The target is diadenosine tetraphosphate (Ap4A) hydrolase from Hyphomicrobiales.

Target sequence: MSDFVLDTRLEADTFPLCELELCTVRLAKDANYPWLIMIPKVAGIAELIDLCGQDQHRLTDEIARISTALQSVTQCDKLNVAALGNMVRQLHIHVIARYETDAAWPGPIWGVNPAADYETDKADELIEKIKNALG

Starting minibinder: MEKYDVYLYFKVKDKKEAFDVNYHAWKYLFHEKKLKGIDYMLDLGKDKNGNQYMDLFFAGVTKKNTKYFKEFMEMMKEELKDGEAKIEIEKR

A model of the two together, with the target as the first chain:
């Protein structure tokens, strides 16, 4: 197996946020939702079953960390965490802050609205707040 | 082949217990039973009374594999002494 390489579609559709021990963490380019994507830095991984048990444990710990930080920054009404492998095969975990007022409530965000661009500096502001919450 | 959607509903003490339950679900279903081709979603929030809940959703489960979710829920009922655990299985 070669070194880990981030999928080009995931890279193109996200801003970088931070690096954890297992995952690289990114912010999705859709201002409708505070939406993080976590990608385990392991080559050749498409599904959760492909991770060894130790890395599955690490992933759940990192999901908890990211979820807690996102909730603290956004004060969201609900969190969604999802692993959906239909279009992009590289394993990635969505962590999404939801509000009762958001565009998709009460349903999932997929296919509800076209992505909204972040205004200048707004993505960076959100990223910095989340990084500060992670410590 | 017929596919099912599985919904696991938990009321738990706090976020830590929710994530512990989630870890056990991944360990049993994905690591030990090696289930494949399943989309996964977790909803985490508080109900109107302030009680912490976590819902797990699994899409694309084969009929054969639904039994492992039932087995998992029996294990969790034993571990969640003050919590609640409920399962629903829907044919797609």
């Amino acid at each position: 197996m070669s070194d880990f390489v981030l999928d080009t579609r995931l890279e193109a559709d996200t801003f970088p946020l931070c690096e954890l021990e297992l995952c690289t963490v990114r912010l999705a380019k859709d201002a409708n939702y505070p939406w993080l994507i976590m990608i385990p830095k392991v080559a050749g991984i498409a599904e959760l079953i492909d991770l060894c048990g130790q890395d599955q444990h690490r992933l759940t710990d990192e999901i908890a960390r990211i979820s807690t930080a996102l909730q603290s920054v956004t004060q969201c009404d609900k969190l969604n965490v999802a692993a959906l492998g239909n279009m992009v095969r590289q394993l990635h975990i969505h962590v999404i802050a939801r509000y009762e007022t958001d565009a998709a409530w009460p349903g999932p965000i997929w296919g509800v609205n076209p992505a909204a661009d972040y205004e200048t500096d707004k993505a960076d502001e959100l990223i910095e707040k989340i990084k500060n919450a992670l410590g | 082949m017929e596919k099912y959607d599985v919904y696991l509903y938990f009321k738990v003490k706090d976020k830590k217990e929710a994530f512990d339950v989630n870890y056990h679900a991944w360990k049993y279903l994905f690591h030990e039973k090696k289930l494949k081709g399943i989309d996964y979603m977790l909803d985490l929030g508080k109900d109107k009374n302030g009680n912490q809940y976590m819902d797990l959703f699994f899409a694309g489960v084969t009929k054969k594999n639904t039994k492992y979710f039932k087995e998992f829920m029996e294990m969790m009922k034993e571990e969640l002494k003050d919590g609640e655990a409920k399962i629903e299985i829907e044919k797609r």

Every structure and binding effect here is a prediction from computer models, with nothing measured.

## Glutamate at 42

Problem: Does glutamate in place of the binder's Leu42 undermine what the starting design, our first baseline, does well?

Solution: Yes, predicted binding falls sharply. Leu42 sits in a strand that hydrogen-bonds, backbone to backbone, with the target's Val81, and it also packs against that valine. The mutant has no reliable docked structure, possibly because a charge suits this greasy contact poorly.

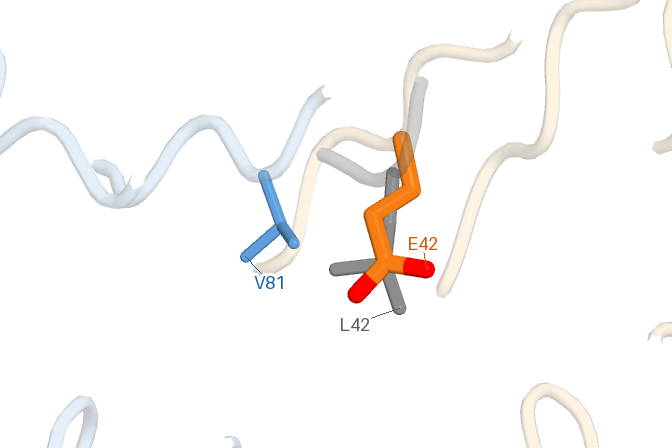
Glutamate (orange) replaces Leu42 (gray) beside the target's Val81 (blue). Throughout, dashed lines are the polar contacts of just the one model drawn; the discussion ignores those that don't recur across predictions.

## Isoleucine at 39

Problem: Determine whether binding rises with isoleucine in place of the binder's Asp39.

Solution: No, it is predicted to fall steeply. Asp39, on the same strand, rests against the target's Leu84 and hydrogen-bonds to the backbone of Gly85. Isoleucine's side chain cannot make that bond, which may be why no convincing complex emerges.

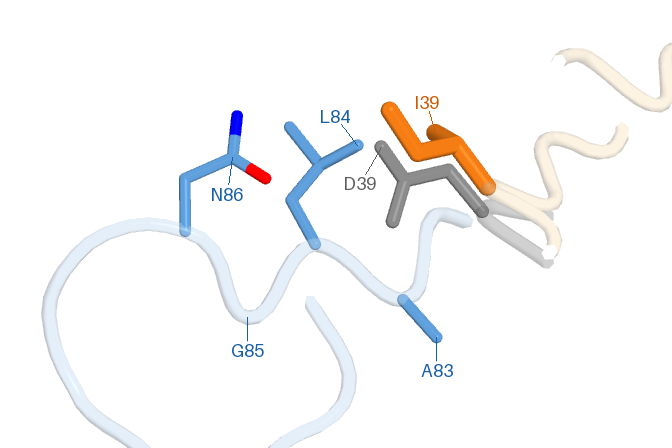
Isoleucine replaces Asp39 near the target's Leu84 and Gly85.

## Phenylalanine at 26

Problem: With phenylalanine in place of its Trp26, how well does this binder bind?

Solution: Probably better than before. From the binder's first helix, either ring touches the target's Leu48, Leu59, Thr60 and Ile63, and the binder's Met41 now also reaches the target's Leu84. A compact, wholly nonpolar ring may sit more comfortably in this largely hydrophobic patch. Phe26 joins the baseline.

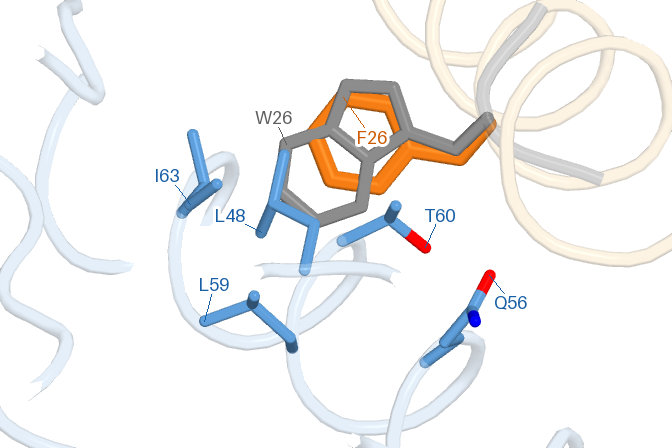
Phenylalanine replaces Trp26 among the target's Leu48, Leu59, Thr60 and Ile63.

## Valine at 19

Problem: Is complex formation favoured or disfavoured by valine in place of the binder's Phe19?

Solution: Strongly disfavoured, the prediction says. Phe19 extends from the first helix to lie on the target's helical Ala64 and Ser67. The mutant finds no dependable placement, perhaps because valine is too short to cover these small residues.

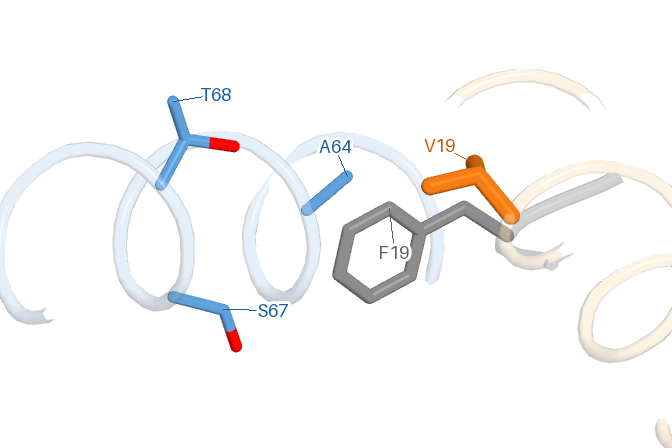
Valine replaces Phe19 near the target's Ala64 and Ser67, with the mutant overlaid on the baseline's pose.

## Methionine at 15

Problem: Does methionine in place of the binder's Lys15 undermine the baseline?

Solution: No, it builds on it, with better predicted binding. Lys15, in the first helix, only grazes the target's Gln71, whereas methionine settles against Thr68. The gain could come from that contact or simply from removing lysine's charge. Met15 is carried forward.

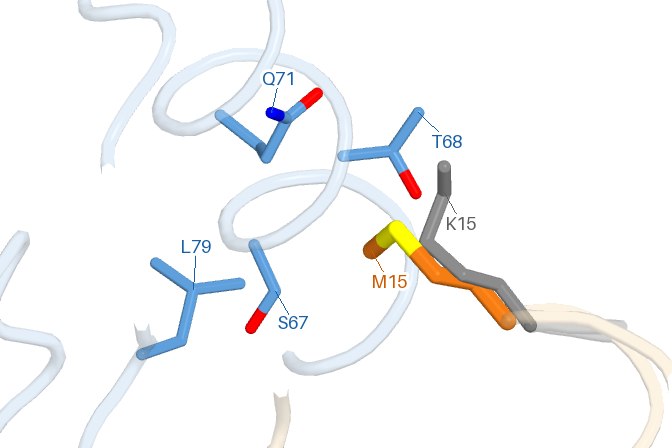
Methionine replaces Lys15 near the target's Thr68 and Gln71.

## Glycine at 34

Problem: Determine whether binding rises with glycine in place of the binder's Lys34.

Solution: No, it falls in the model. Both residues merely brush the target's Ile49, but the binder's Phe30 and Lys36 lose their packing against it. Glycine's flexibility may loosen the loop and unsettle these neighbours.

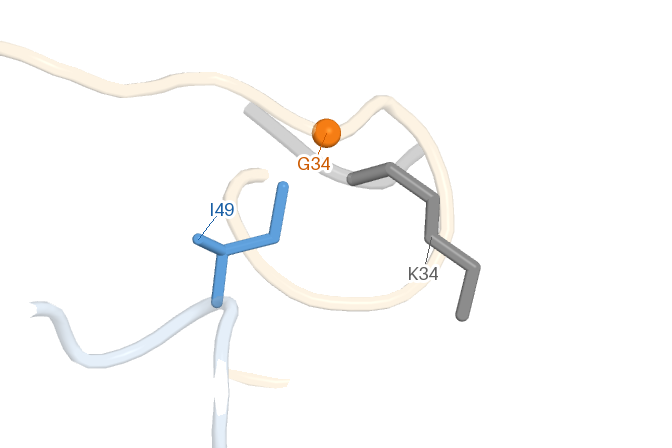
Glycine replaces Lys34 beside the target's Ile49.

## Tryptophan at 40

Problem: With tryptophan in place of its Tyr40, how well does this binder bind?

Solution: Probably less well than before. Tryptophan keeps this strand position's packing on the target's Ala82 and Ala83 and its backbone bond to Ala83, and adds Val81 and Ile93. However, the binder's Phe26 loses the target's Leu59 and Ile63, suggesting that the larger ring makes room for itself at the helix's expense.

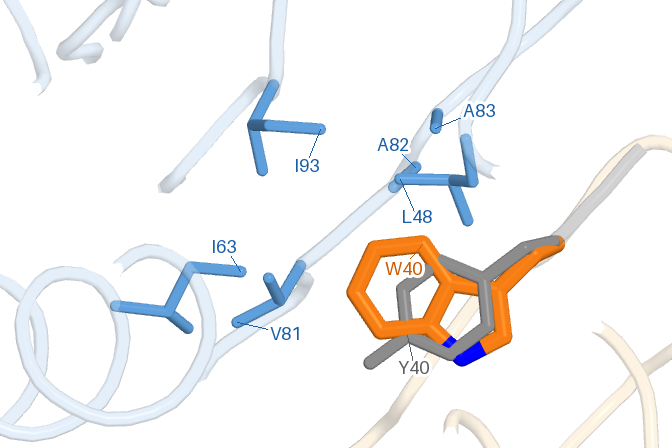
Tryptophan replaces Tyr40 near the target's Val81, Ala82, Ala83 and Ile93.

## Asparagine at 26

Problem: Is complex formation favoured or disfavoured by asparagine in place of the binder's Phe26?

Solution: Heavily disfavoured in the model, which yields no trustworthy complex. A short, polar amide is presumably a poor substitute for the ring that lies against the target's Leu48, Leu59, Thr60 and Ile63.

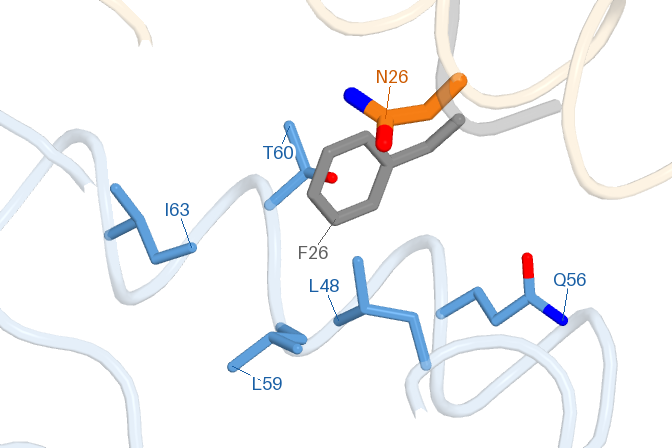
Asparagine replaces Phe26 among the target's Leu48, Leu59, Thr60 and Ile63.

## Arginine at 40

Problem: Does arginine in place of the binder's Tyr40 undermine the baseline?

Solution: Yes, predicted binding suffers badly, and the binder's position becomes uncertain. Tyrosine lays a flat ring against the target's Ala82 and Ala83. Arginine brings a flexible, charged chain that these nonpolar residues probably accommodate poorly.

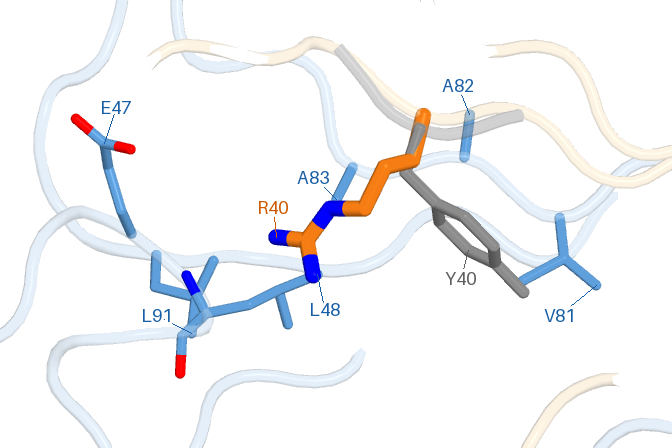
Arginine replaces Tyr40 near the target's Ala82 and Ala83, with the mutant overlaid on the baseline's pose.

## Threonine at 15

Problem: Determine whether binding rises with threonine in place of the binder's Met15.

Solution: No, the prediction stays about flat. Threonine gives up the packing on the target's Thr68 and only skims Gln71. That packing therefore looks dispensable, and methionine's earlier gain may owe more to the removal of lysine. The baseline keeps Met15.

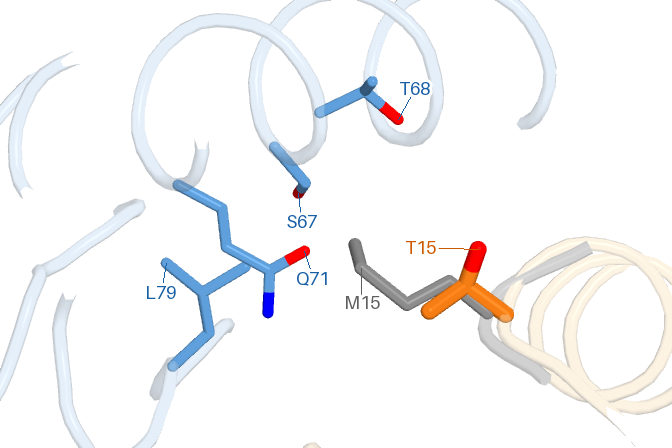
Threonine replaces Met15 near the target's Thr68 and Gln71.

## Glutamate at 42 again

Problem: With glutamate in place of its Leu42, how well does the binder carrying Met15 and Phe26 bind?

Solution: Probably far less well than the baseline. Once again, no credible complex forms without the leucine that lies against the target's Val81. The improved helix apparently cannot make up for a charge on this part of the strand.

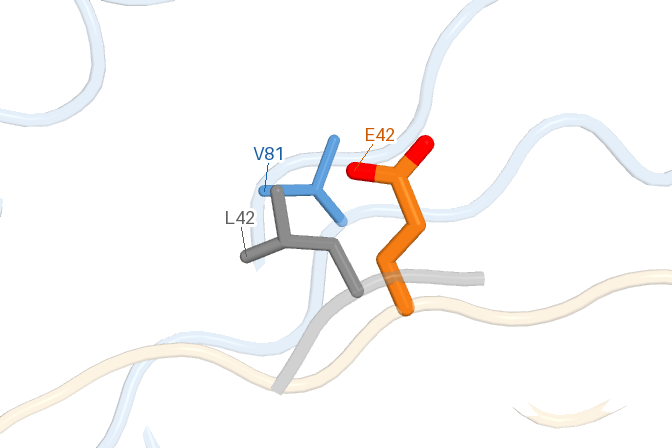
Glutamate replaces Leu42 next to the target's Val81.

## Arginine at 19

Problem: Is complex formation favoured or disfavoured by arginine in place of the binder's Phe19?

Solution: It is predicted to be strongly disfavoured, with no settled binding arrangement. Arginine has the reach that valine lacks, but the target's Ala64 and Ser67 offer no opposite charge. Length alone does not seem to replace the phenyl ring.

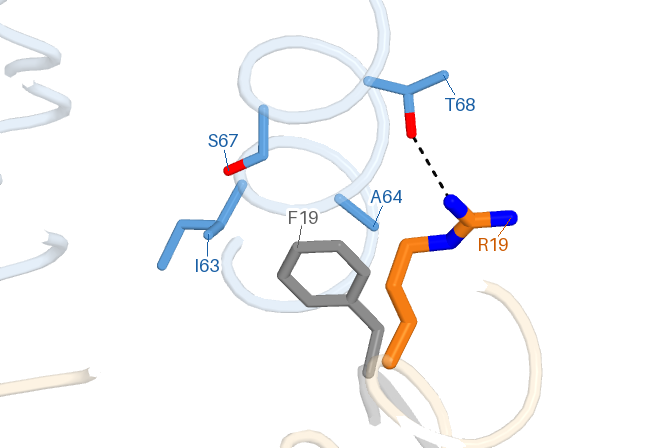
Arginine replaces Phe19 near the target's Ala64 and Ser67.

## Tyrosine at 26

Problem: Does tyrosine in place of the binder's Phe26 undermine the baseline?

Solution: Yes, the predicted loss is large. The ring still meets the target's Leu48 and Thr60 but loses Leu59 and Ile63, while the binder's Tyr40 loses the target's Ala82. Burying a hydroxyl without a hydrogen-bond partner is costly, which may keep the ring from seating fully.

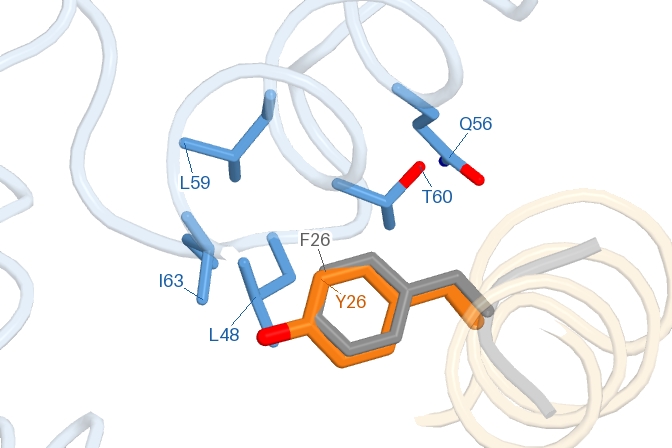
Tyrosine replaces Phe26 among the target's Leu48, Leu59, Thr60 and Ile63.

## Tyrosine at 12

Problem: Determine whether binding rises with tyrosine in place of the binder's Val12.

Solution: No, computed binding drops sharply. Neither residue makes lasting contact with the target from this loop, and the only change is that the binder's Tyr40 gains the target's Val81. The contacts do not explain the drop.

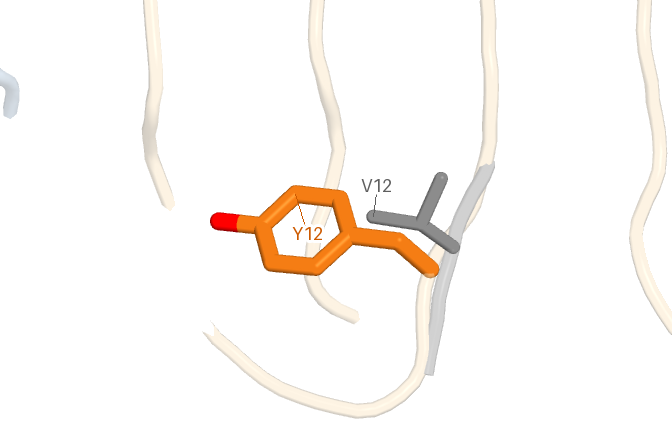
Tyrosine replaces Val12, with no target residue close enough to show.

## Asparagine at 38

Problem: With asparagine in place of its Ile38, how well does this binder bind?

Solution: Probably about as well as before. This loop residue gives up a faint touch on the target's Glu47. The binder's Tyr40 trades the target's Ala82 for Leu48, and the binder's Phe26 loses the target's Ile63, so some reshuffling seems tolerable. The baseline keeps Ile38.

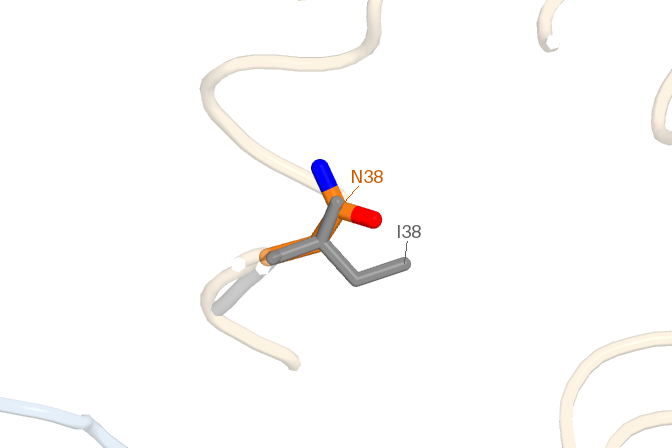
Asparagine replaces Ile38, with no target residue near enough to draw.

## Tyrosine at 19

Problem: Is complex formation favoured or disfavoured by tyrosine in place of the binder's Phe19?

Solution: Strongly disfavoured, according to the model, which cannot place the mutant with confidence. Only a hydroxyl is added to the ring that covers the target's Ala64 and Ser67. Together with valine and arginine, this suggests a site particular about both shape and polarity.

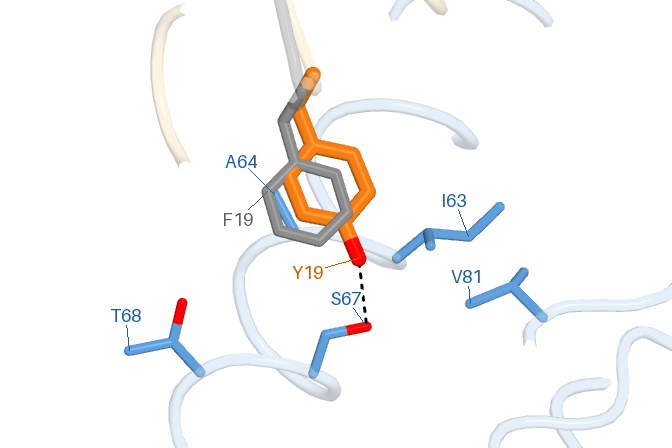
Tyrosine replaces Phe19 near the target's Ile63, Ala64 and Ser67.

## Phenylalanine at 23

Problem: Does phenylalanine in place of the binder's Tyr23 undermine the baseline?

Solution: No, it is predicted to improve on it. Both rings reach from the first helix to the target's His57 and Thr60, so the contacts alone do not explain the gain. The hydroxyl shows no hydrogen bond to the target, and removing it may spare the cost of stripping away its water. Phe23 joins the baseline.

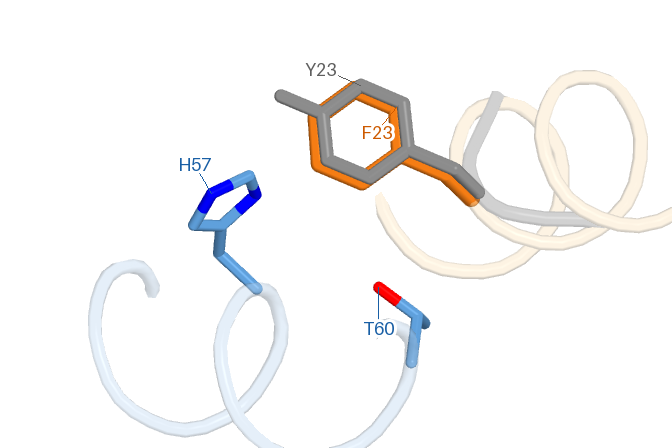
Phenylalanine replaces Tyr23 against the target's His57 and Thr60.

## Tryptophan at 40 again

Problem: Determine whether binding rises with tryptophan in place of Tyr40, now that the binder carries Phe23.

Solution: No, it is predicted to fall a long way. Tyrosine already covers the target's Val81, Ala82 and Ala83 here, so tryptophan adds only Ile93, while keeping the backbone bond. The binder's Phe26 again loses the target's Leu59 and Ile63, and its Met41 loses the target's Leu84. The extra bulk seems to cost more than it brings.

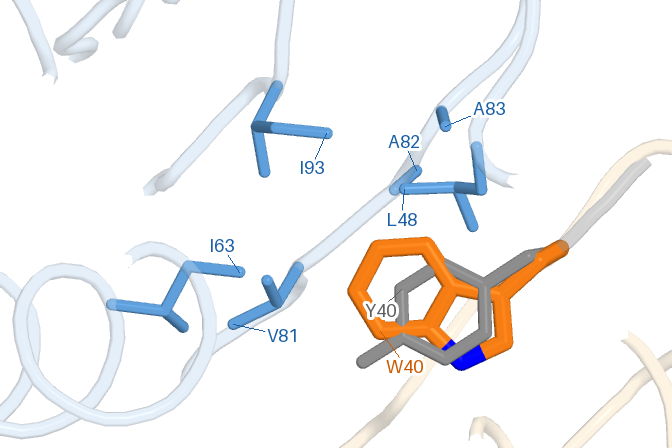
Tryptophan replaces Tyr40 beside the target's Val81, Ala82, Ala83 and Ile93.

## Leucine at 26

Problem: With leucine in place of its Phe26, how well does this binder bind?

Solution: Probably far less well than before, and no reliable complex appears. Leucine is hydrophobic, but it may lack the breadth to span the target's Leu48, Leu59, Thr60 and Ile63 as a flat ring does.

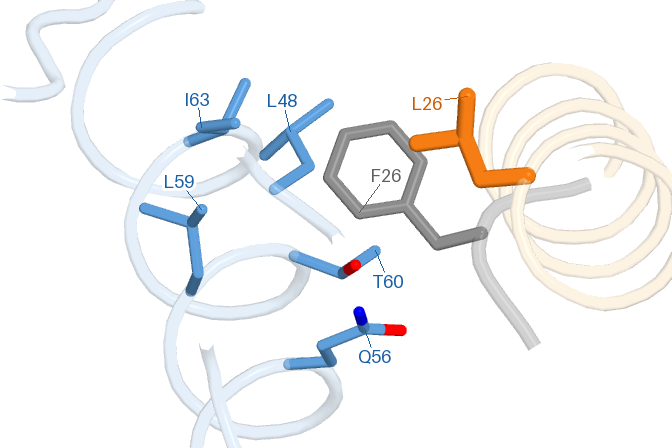
Leucine replaces Phe26 among the target's Leu48, Leu59, Thr60 and Ile63.

## What the target wants

The best design carries methionine in place of Lys15, phenylalanine in place of Tyr23 and phenylalanine in place of Trp26. It is predicted to bind far better than the starting design, through a confidently modelled interface.

Final sequence: MEKYDVYLYFKVKDMKEAFDVNFHAFKYLFHEKKLKGIDYMLDLGKDKNGNQYMDLFFAGVTKKNTKYFKEFMEMMKEELKDGEAKIEIEKR

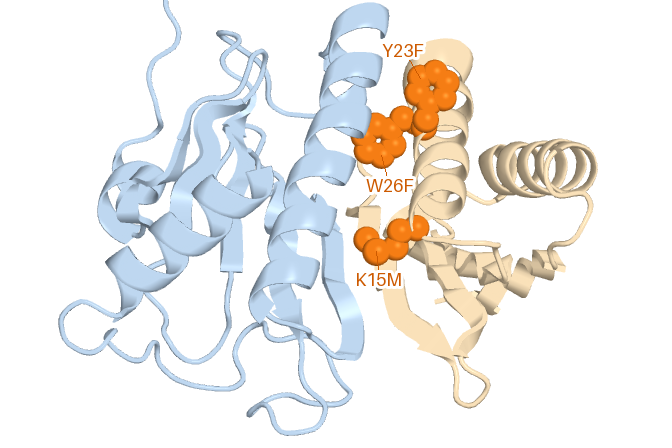
The final complex shows the target in pale blue, the binder in pale orange and the substituted side chains as orange spheres.

The predictions favour a binder helix presenting three phenylalanines: Phe19 on the target's Ala64 and Ser67, Phe23 on His57 and Thr60, and Phe26 on Leu48, Leu59, Thr60 and Ile63. Tyrosine does worse at all three positions. At 26, tryptophan is workable but inferior, and leucine and asparagine fare badly, as do valine and arginine at 19.

They also favour a binder strand whose Tyr40, Leu42 and Leu44 make backbone hydrogen bonds with the target's Ala83, Val81 and Leu79, respectively. Position 40 prefers tyrosine to bulkier tryptophan or charged arginine, and 42 prefers nonpolar leucine to glutamate. Position 39 seems to need a hydrogen-bond partner for the target's Gly85. The binder's Asp43 forms a salt bridge with the target's Lys78, though no mutant tests it.

At the binder's margins, methionine or threonine serves at 15, and 38 tolerates asparagine. The predictions argue against glycine at 34, tyrosine at 12, and bulk that adds contacts in one place while disturbing the fit in another.